The target was the YcgL domain-containing protein Psyc_0800 from Psychrobacter arcticus.

Target sequence: MHCDIYKFLKHDDMYIYIARPDYPNDTDEIKDWLGVLPKDFRAGLGRSKFVMHLDLATTPALARVDKEEVLAKLASQGYFVQLPPQDVMRRQAELHARESQDSIYNT

Starting antibody Fv, its heavy chain (HC) and light chain (LC) each numbered sequentially: VH: QVQLVQSGAEVKKPGASVKVSCKAFGYTFTDDVMHWVRQAPGQGLEWVGWIDPEYGDTRYAQKFQGRVTMTRDTSISTAYMELSRLRSDDTAVYYCARDDLISPEPRISWGQGTMVTVSS VL: DIQMTQSPSSVSASVGDRVTIACQASQYIRPDLNWYQQRPGKAPQLLIYAASNLQSGVPSRFSGSGSGTDFTLTINSLQPEDFATYYCQQGYSSSYTFGGGTKLEIK

Co-folded model of the target and the binder:
């Protein structure tokens, strides 16, 4: 399975894998490759950046994610979301909780 | 054909502000990020920040936080960088650079540069 | 901001030589490393993107390697037109950073 990896300028340590099931036959297509993402999810991410093309068949392991989980998500939905590490996510959640202390935001 | 045309050279005194413009041609201005990069005479490249012209979002290098403001006017495809409280070590050529972040092979286009001289 | 340390700051070499320039990041930046060439009086030009990929039109005597924190630019069979200053640049974080530069002098 071939895929492309993107990041977002406003979000450190978050990556999105986009399936390229027709690679290399799709190489010359002019296409919105991020269009597979749910519309509201994509809108919240801001400016994206291409990171790399990856051939998962020749990639023995991935540093922070289970390769088999990535393959399964790419096959089922066409994308996979690699979230920031646990400690980064906990710090981000704590910051958001401090910013959102008004009961309006909890309704 | 992509082209970035910057405003002309500026001579300023310490404590003043300068605003450099960068007008974009040959691509959809809101599709790509605009960087500002400076280079003091005989020195290396220094990233100042970027602006996302679609939403107006910005990020500045820590060194410039509080002194730089990047804006844009999408109706005339123009980005701006304003640097305040100028010092003599702000003397540099200031470049805008368009960055196509979504393409696997990046398409980077540079303006011609704007010389800003800060002298007493 | 991520700090980028380039070495050497300058190098003298003869036409036909092999030159290697090093760049070290203050933290892991994965393949989000670019190399630029700047000739005197000109804007910089991208040579290498994502650590090891040649930009279209760049001669094959240029190559890049490395990952994580340690990266190299290699010029095989140095040519007179390669007299320039070379910069590494990280784009891994939302804040971009250049190395201090390496001036290549032909002698």
């Amino acid at each position: 399975m071939h895929c492309d990896i993107y990041k977002f300028l406003k979000h450190d340590d978050m990556y999105i894998y986009i399936a390229r099931p027709d690679y290399p036959n799709d190489t010359d297509e002019i296409k919105d490759w991020l269009g597979v993402l749910p519309k509201d999810f994509r809108a919240g991410l801001g400016r994206s950046k291409f990171v790399m093309h990856l051939d998962l068949a020749t990639t023995p392991a991935l540093a922070r994610v289970d390769k088999e989980e990535v393959l399964a998500k790419l096959a089922s939905q066409g994308y996979f979301v690699q979230l920031p590490p646990q400690d980064v996510m906990r710090r981000q959640a704590e910051l958001h909780a401090r910013e959102s202390q008004d009961s309006i935001y909890n309704t | 054909q992509v082209q970035l045309v910057q405003s002309g050279a500026e001579v300023k005194k310490p404590g003043a502000s300068v605003k450099v413009s960068c007008k974009a041609f040959g691509y959809t201005f809101t599709d790509d990020v605009m960087h500002w990069v400076r280079q003091a005479p005989g020195q290396g490249l220094e990233w100042v920040g970027w602006i996302d012209p679609e939403y107006g979002d910005t990020r500045y290098a820590q060194k410039f936080q509080g002194r730089v403001t990047m804006t844009r006017d999408t109706s005339i495809s123009t980005a701006y960088m304003e640097l305040s409280r100028l010092r003599s070590d702000d003397t540099a050529v200031y470049y805008c650079a368009r960055d196509d972040l979504i393409s696997p092979e990046p398409r980077i286009s540079w303006g011609q540069g704007t010389m800003v001289t800060v002298s007493s | 901001d991520i700090q980028m340390t380039q070495s050497p700051s300058s190098v003298s070499a003869s036409v036909g030589d092999r030159v290697t320039i090093a760049c070290q990041a203050s933290q892991y930046i994965r393949p989000d490393l670019n190399w630029y060439q700047q000739r005197p009086g000109k804007a910089p030009q991208l040579l290498i993107y994502a650590a090891s990929n040649l930009q279209s039109g760049v001669p094959s005597r240029f190559s890049g390697s490395g990952s994580g924190t340690d990266f190299t630019l290699t010029i095989n069979s140095l040519q007179p037109e390669d007299f320039a200053t070379y910069y590494c640049q990280q784009g891994y974080s939302s804040s971009y950073t250049f190395g201090g530069g390496t001036k290549l002098e032909i002698k």

Every structure and binding outcome here was computed rather than measured.

## Candidate 1

The binding prediction for T to W at HC position 30, with S to I at LC position 94, was a loss against the starting design, the first baseline. HC T30 had made a backbone hydrogen bond to target R47, and LC S94 had hydrogen-bonded to target L9 and D12. Isoleucine lacks serine's hydroxyl, but no reliable pose showed which change mattered.

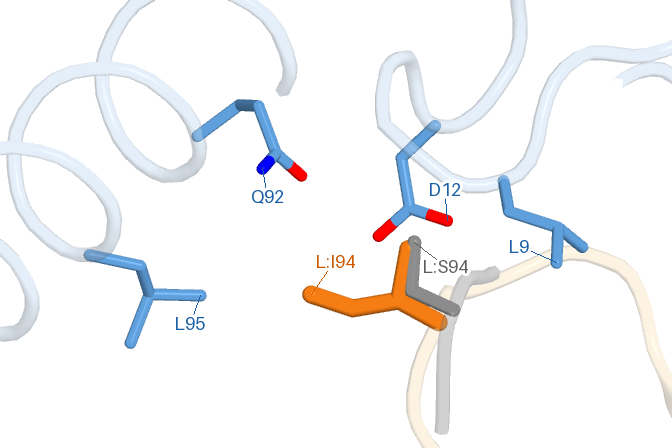
S to I at LC position 94 near target L9 and D12, with the old binder overlaid on the new pose (old side chain gray, new orange, target blue). Throughout, dashed lines are the polar contacts of just the one model drawn; a bond that most other predictions lack is treated as absent in the text.

## Candidate 2

Per the model, P to K at HC position 104 probably lowered affinity. Lysine preserved proline's contact with target F50 and formed a salt bridge to target D4, but lay near the like charge of target R20. That repulsion, or contacts lost elsewhere, may have outweighed the bridge.

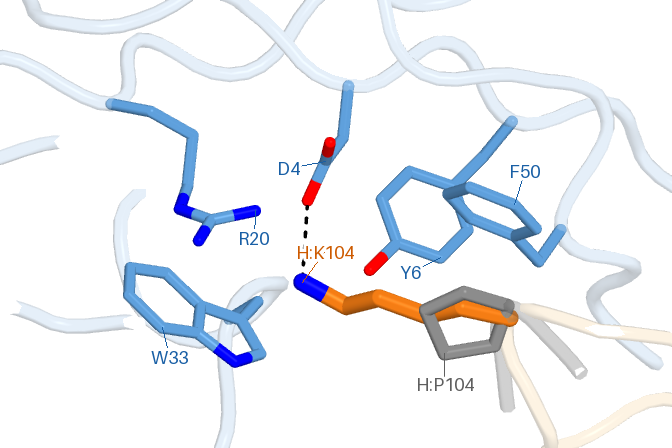
P to K at HC position 104, with target D4, R20 and F50.

## Candidate 3

S to I at HC position 103, with S to N at LC position 93, was predicted to bind more loosely than the baseline. The HC serine had only grazed target F50, and the LC serine target K7 and D12. The new complex was too uncertain to explain the loss.

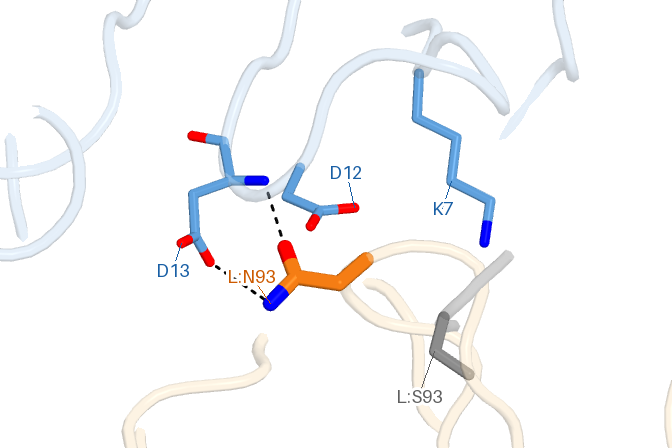
S to N at LC position 93, with target K7, D12 and D13.

## Candidate 4

The computed call for L to E at HC position 101 was a large loss. Leucine had rested against target L9, R47 and K49 while its backbone paired with that of target F50. No dependable pose emerged, but a carboxylate was presumably ill suited to packing among these hydrocarbon chains, even though two ended in positive charges.

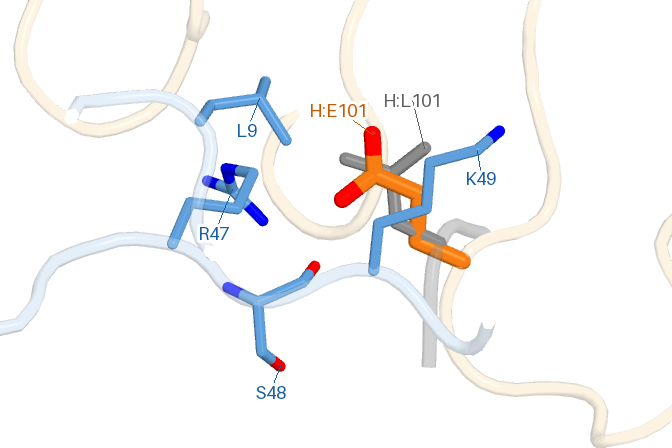
L to E at HC position 101, with target L9, R47 and K49.

## Candidate 5

In the model, P to I at HC position 104 probably weakened binding. Proline had lain against target F50, whereas the variant could not be placed reliably. Hydrophobicity alone was apparently no substitute for the ring.

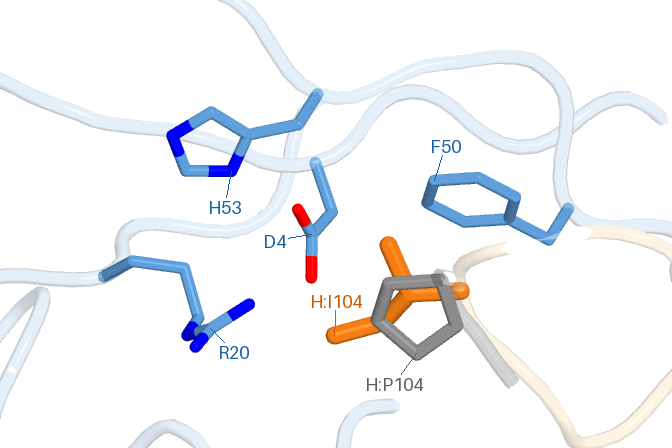
P to I at HC position 104, with target D4, R20 and F50.

## Candidate 6

Looser binding was predicted for I to K at HC position 102 with G to D at LC position 91. The aspartate replaced glycine's backbone hydrogen bond to target K49 with a salt bridge. The lysine gave up isoleucine's contact with target Y6 and approached the positive target R47, a plausible cost.

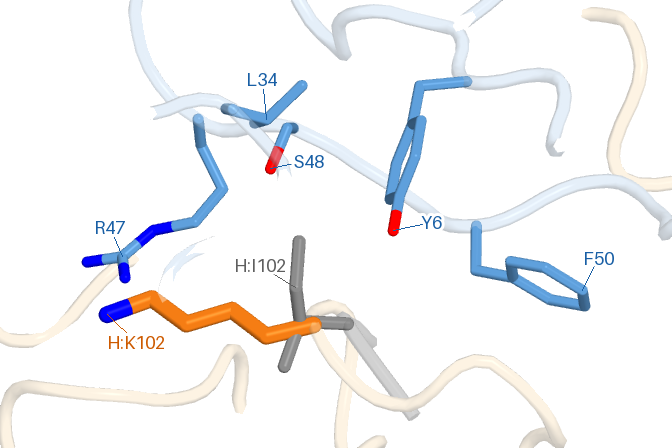
I to K at HC position 102, with target Y6 and R47.

## Candidate 7

The prediction for A to W at LC position 50 was a loss. Where alanine had scarcely reached target V51, tryptophan pressed against both V51 and Y15. However, the pose shifted and HC W50 and D52 lost their packing, suggesting that the added bulk disturbed the fit elsewhere.

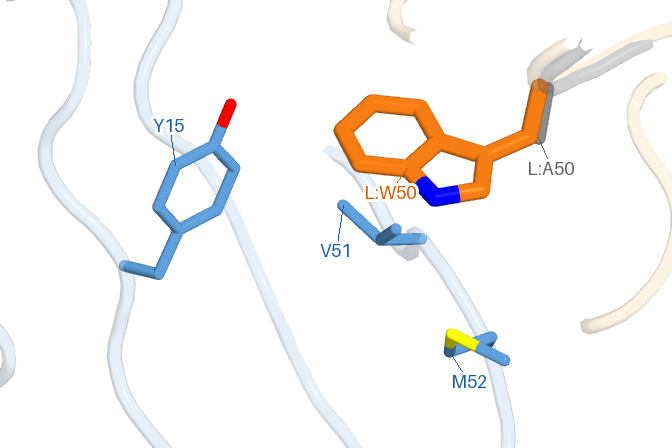
A to W at LC position 50 near target Y15, V51 and M52, with the old binder overlaid on the new pose.

## Candidate 8

According to the model, W to V at HC position 50 with I to V at HC position 102 probably reduced affinity. The original residues had contacted target L9 and Y6, respectively. The valines may have been too short, though no trustworthy pose confirmed this.

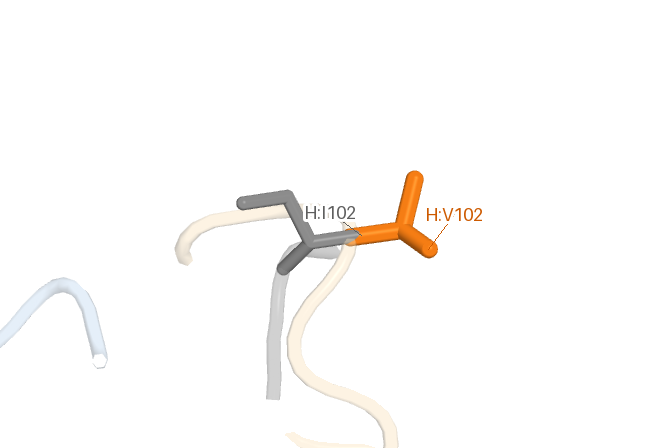
I to V at HC position 102, with the old binder overlaid on the new pose and no target residue near enough to draw.

## Candidate 9

I to N at HC position 102 was expected to loosen binding. Asparagine lost the contact with target Y6 and merely brushed target S48 and F50, suggesting that nonpolar cover for Y6 was valuable.

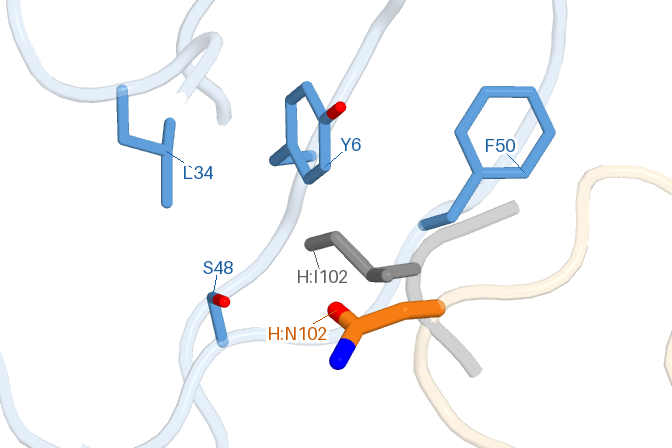
I to N at HC position 102, with target Y6, S48 and F50.

## Candidate 10

The modelled result of W to Y at HC position 50, with S to R at LC position 94, was a loss. Tyrosine still met target L9, while arginine exchanged serine's side-chain hydrogen bonds for contacts that included a salt bridge to target E99. Packing lost elsewhere, at target Y6 and R47, may have offset these additions.

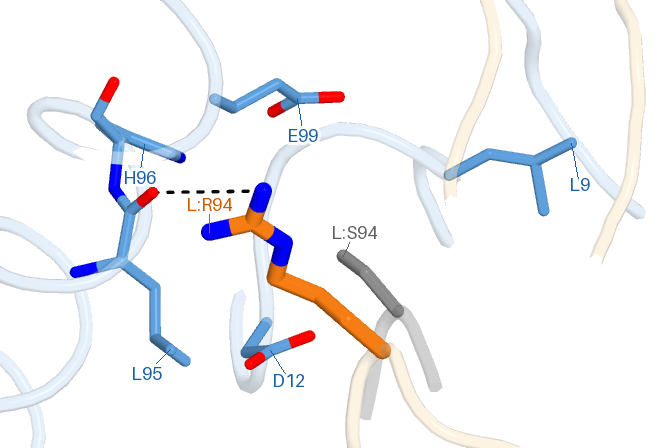
S to R at LC position 94 near target D12, L95 and E99, with the old binder overlaid on the new pose.

## Candidate 11

Per the model, D to E at HC position 99 probably raised affinity, and this candidate became the baseline. Neither acid made a stable target contact, so direct interactions did not explain the gain. Elsewhere, HC D57 settled against target K10 and LC S94 against target L9.

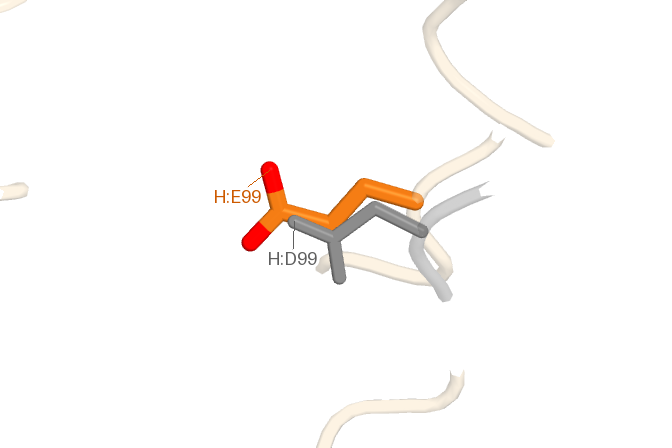
D to E at HC position 99, with no target residue near enough to draw.

## Candidate 12

P to R at HC position 104, with G to D at LC position 91, was predicted to bind about as well as the baseline and was not kept. Arginine retained the contact with target F50 and bridged to target D4, but approached target R20. LC D91 and HC E99 paired with target K49 as LC D32 released it, so gains and costs may have cancelled.

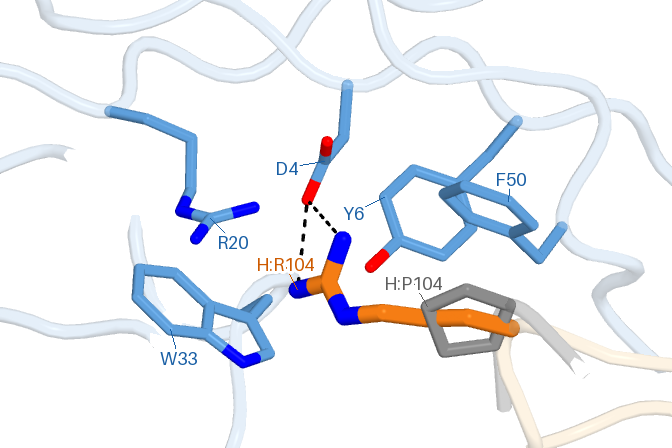
P to R at HC position 104, with target D4, R20 and F50.

## Candidate 13

The binding prediction for S to P at HC position 103, with R to F at LC position 30, was a gain, and both changes entered the baseline. The old residues had made only glancing contacts. In a shifted pose, HC P103 took over target Y6 and F50 from HC I102 and P104, LC F30 lay against target A63, and HC E99 bridged to target K49. Better nonpolar packing probably helped, although neither change was tested alone.

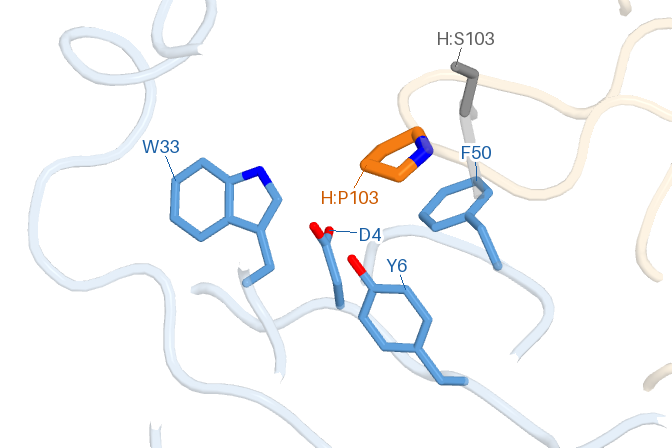
S to P at HC position 103, with target Y6 and F50.

## Candidate 14

In the model, P to Y at HC position 103 with F to M at LC position 30 probably lowered affinity sharply. Tyrosine made no lasting contact where proline had covered target Y6 and F50, and methionine lay on target Y15 and M52 instead of A63. The salt bridge from HC D57 to target K10 also broke, perhaps compounding the loss.

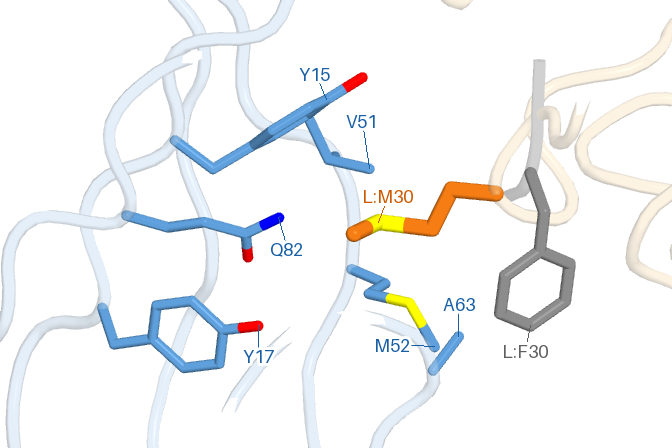
F to M at LC position 30, with target Y15, M52 and A63.

## Candidate 15

Weaker binding than the baseline was computed for E to W at HC position 99 with I to V at HC position 102. Valine, like isoleucine, only skimmed target F50. Tryptophan forfeited the salt bridge to target K49 without a steady replacement, which seemed the likelier cause.

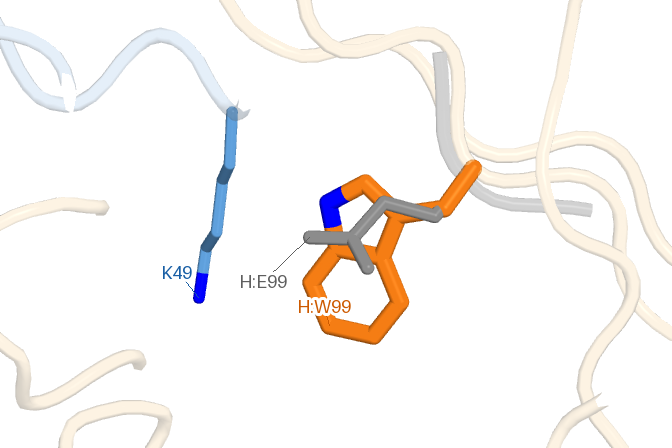
E to W at HC position 99, with target K49.

## Candidate 16

The predicted call for P to S at HC position 103, with G to D at LC position 91, was a loss. Aspartate bridged to target K49, which glycine had hardly reached, but serine surrendered proline's packing against target Y6 and F50. The bridge apparently could not compensate.

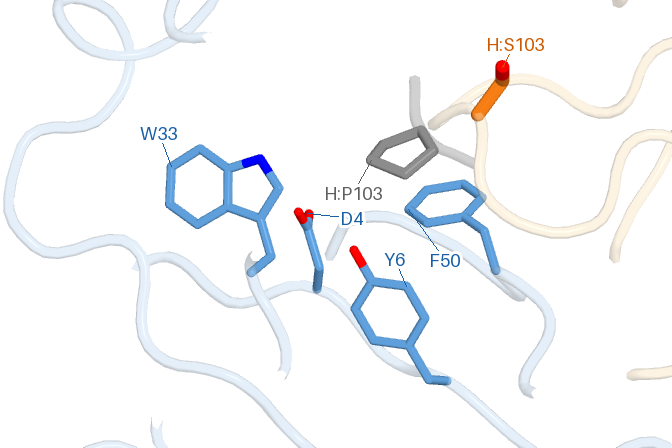
P to S at HC position 103, with target Y6 and F50.

## Candidate 17

Per the model, I to D at HC position 102 with G to D at LC position 91 probably increased affinity, and both changes were kept. HC position 102 only brushed target F50 before and after, and perhaps tolerated a charge because HC P103 now covered target Y6. LC D91 turned glycine's marginal contacts into a salt bridge to target K49 and a backbone hydrogen bond to target K7. The contributions of the two changes were not separated.

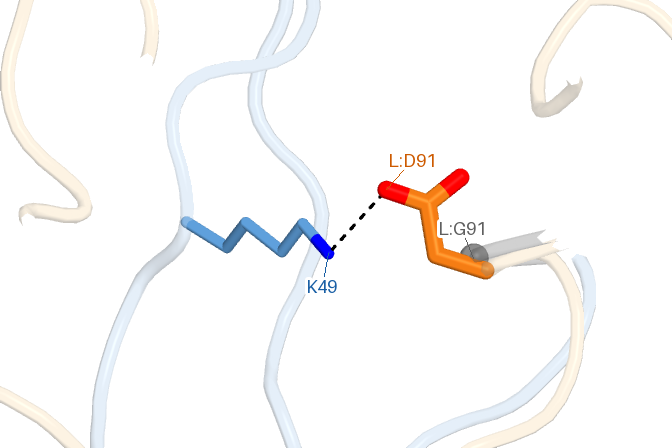
G to D at LC position 91, with target K49.

## The resulting design

Candidate 17 was the best overall, with predicted binding far better than at the start. It carried HC E99, D102 and P103 together with LC F30 and D91.

Final sequence: VH: QVQLVQSGAEVKKPGASVKVSCKAFGYTFTDDVMHWVRQAPGQGLEWVGWIDPEYGDTRYAQKFQGRVTMTRDTSISTAYMELSRLRSDDTAVYYCAREDLDPPEPRISWGQGTMVTVSS VL: DIQMTQSPSSVSASVGDRVTIACQASQYIFPDLNWYQQRPGKAPQLLIYAASNLQSGVPSRFSGSGSGTDFTLTINSLQPEDFATYYCQQDYSSSYTFGGGTKLEIK

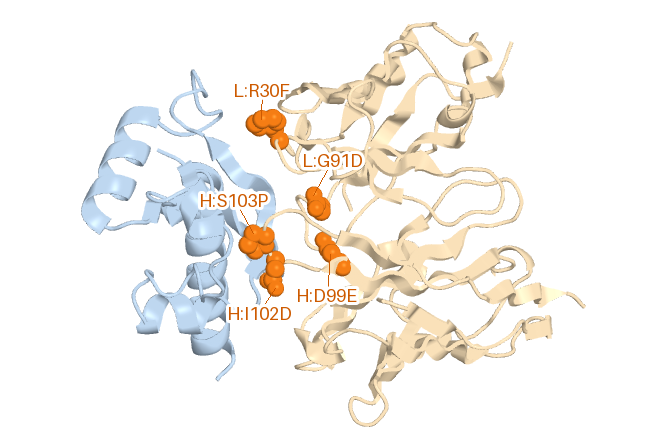
The final complex, with the target pale blue, the binder pale orange and side chains that differ from the start as orange spheres.

The predictions favored acidic partners for the target's basic residues: HC D52 and E54 for R47, HC D57 for K10, HC E99 and LC D91 for K49, and LC D32 for K7. They also favored nonpolar packing, with HC L101 against target R47 and K49, a compact proline at HC position 103 over target Y6 and F50, and the aromatic HC W50 and LC F30 against target L9 and A63, respectively. LC Y92, S94 and Y96 supplied hydrogen bonds.

The predictions disfavored an acid at HC position 101, tryptophan at LC position 50, and lysine near target R20 or R47. New salt bridges were not enough by themselves, and designs fared best when they also kept target Y6 and F50 covered.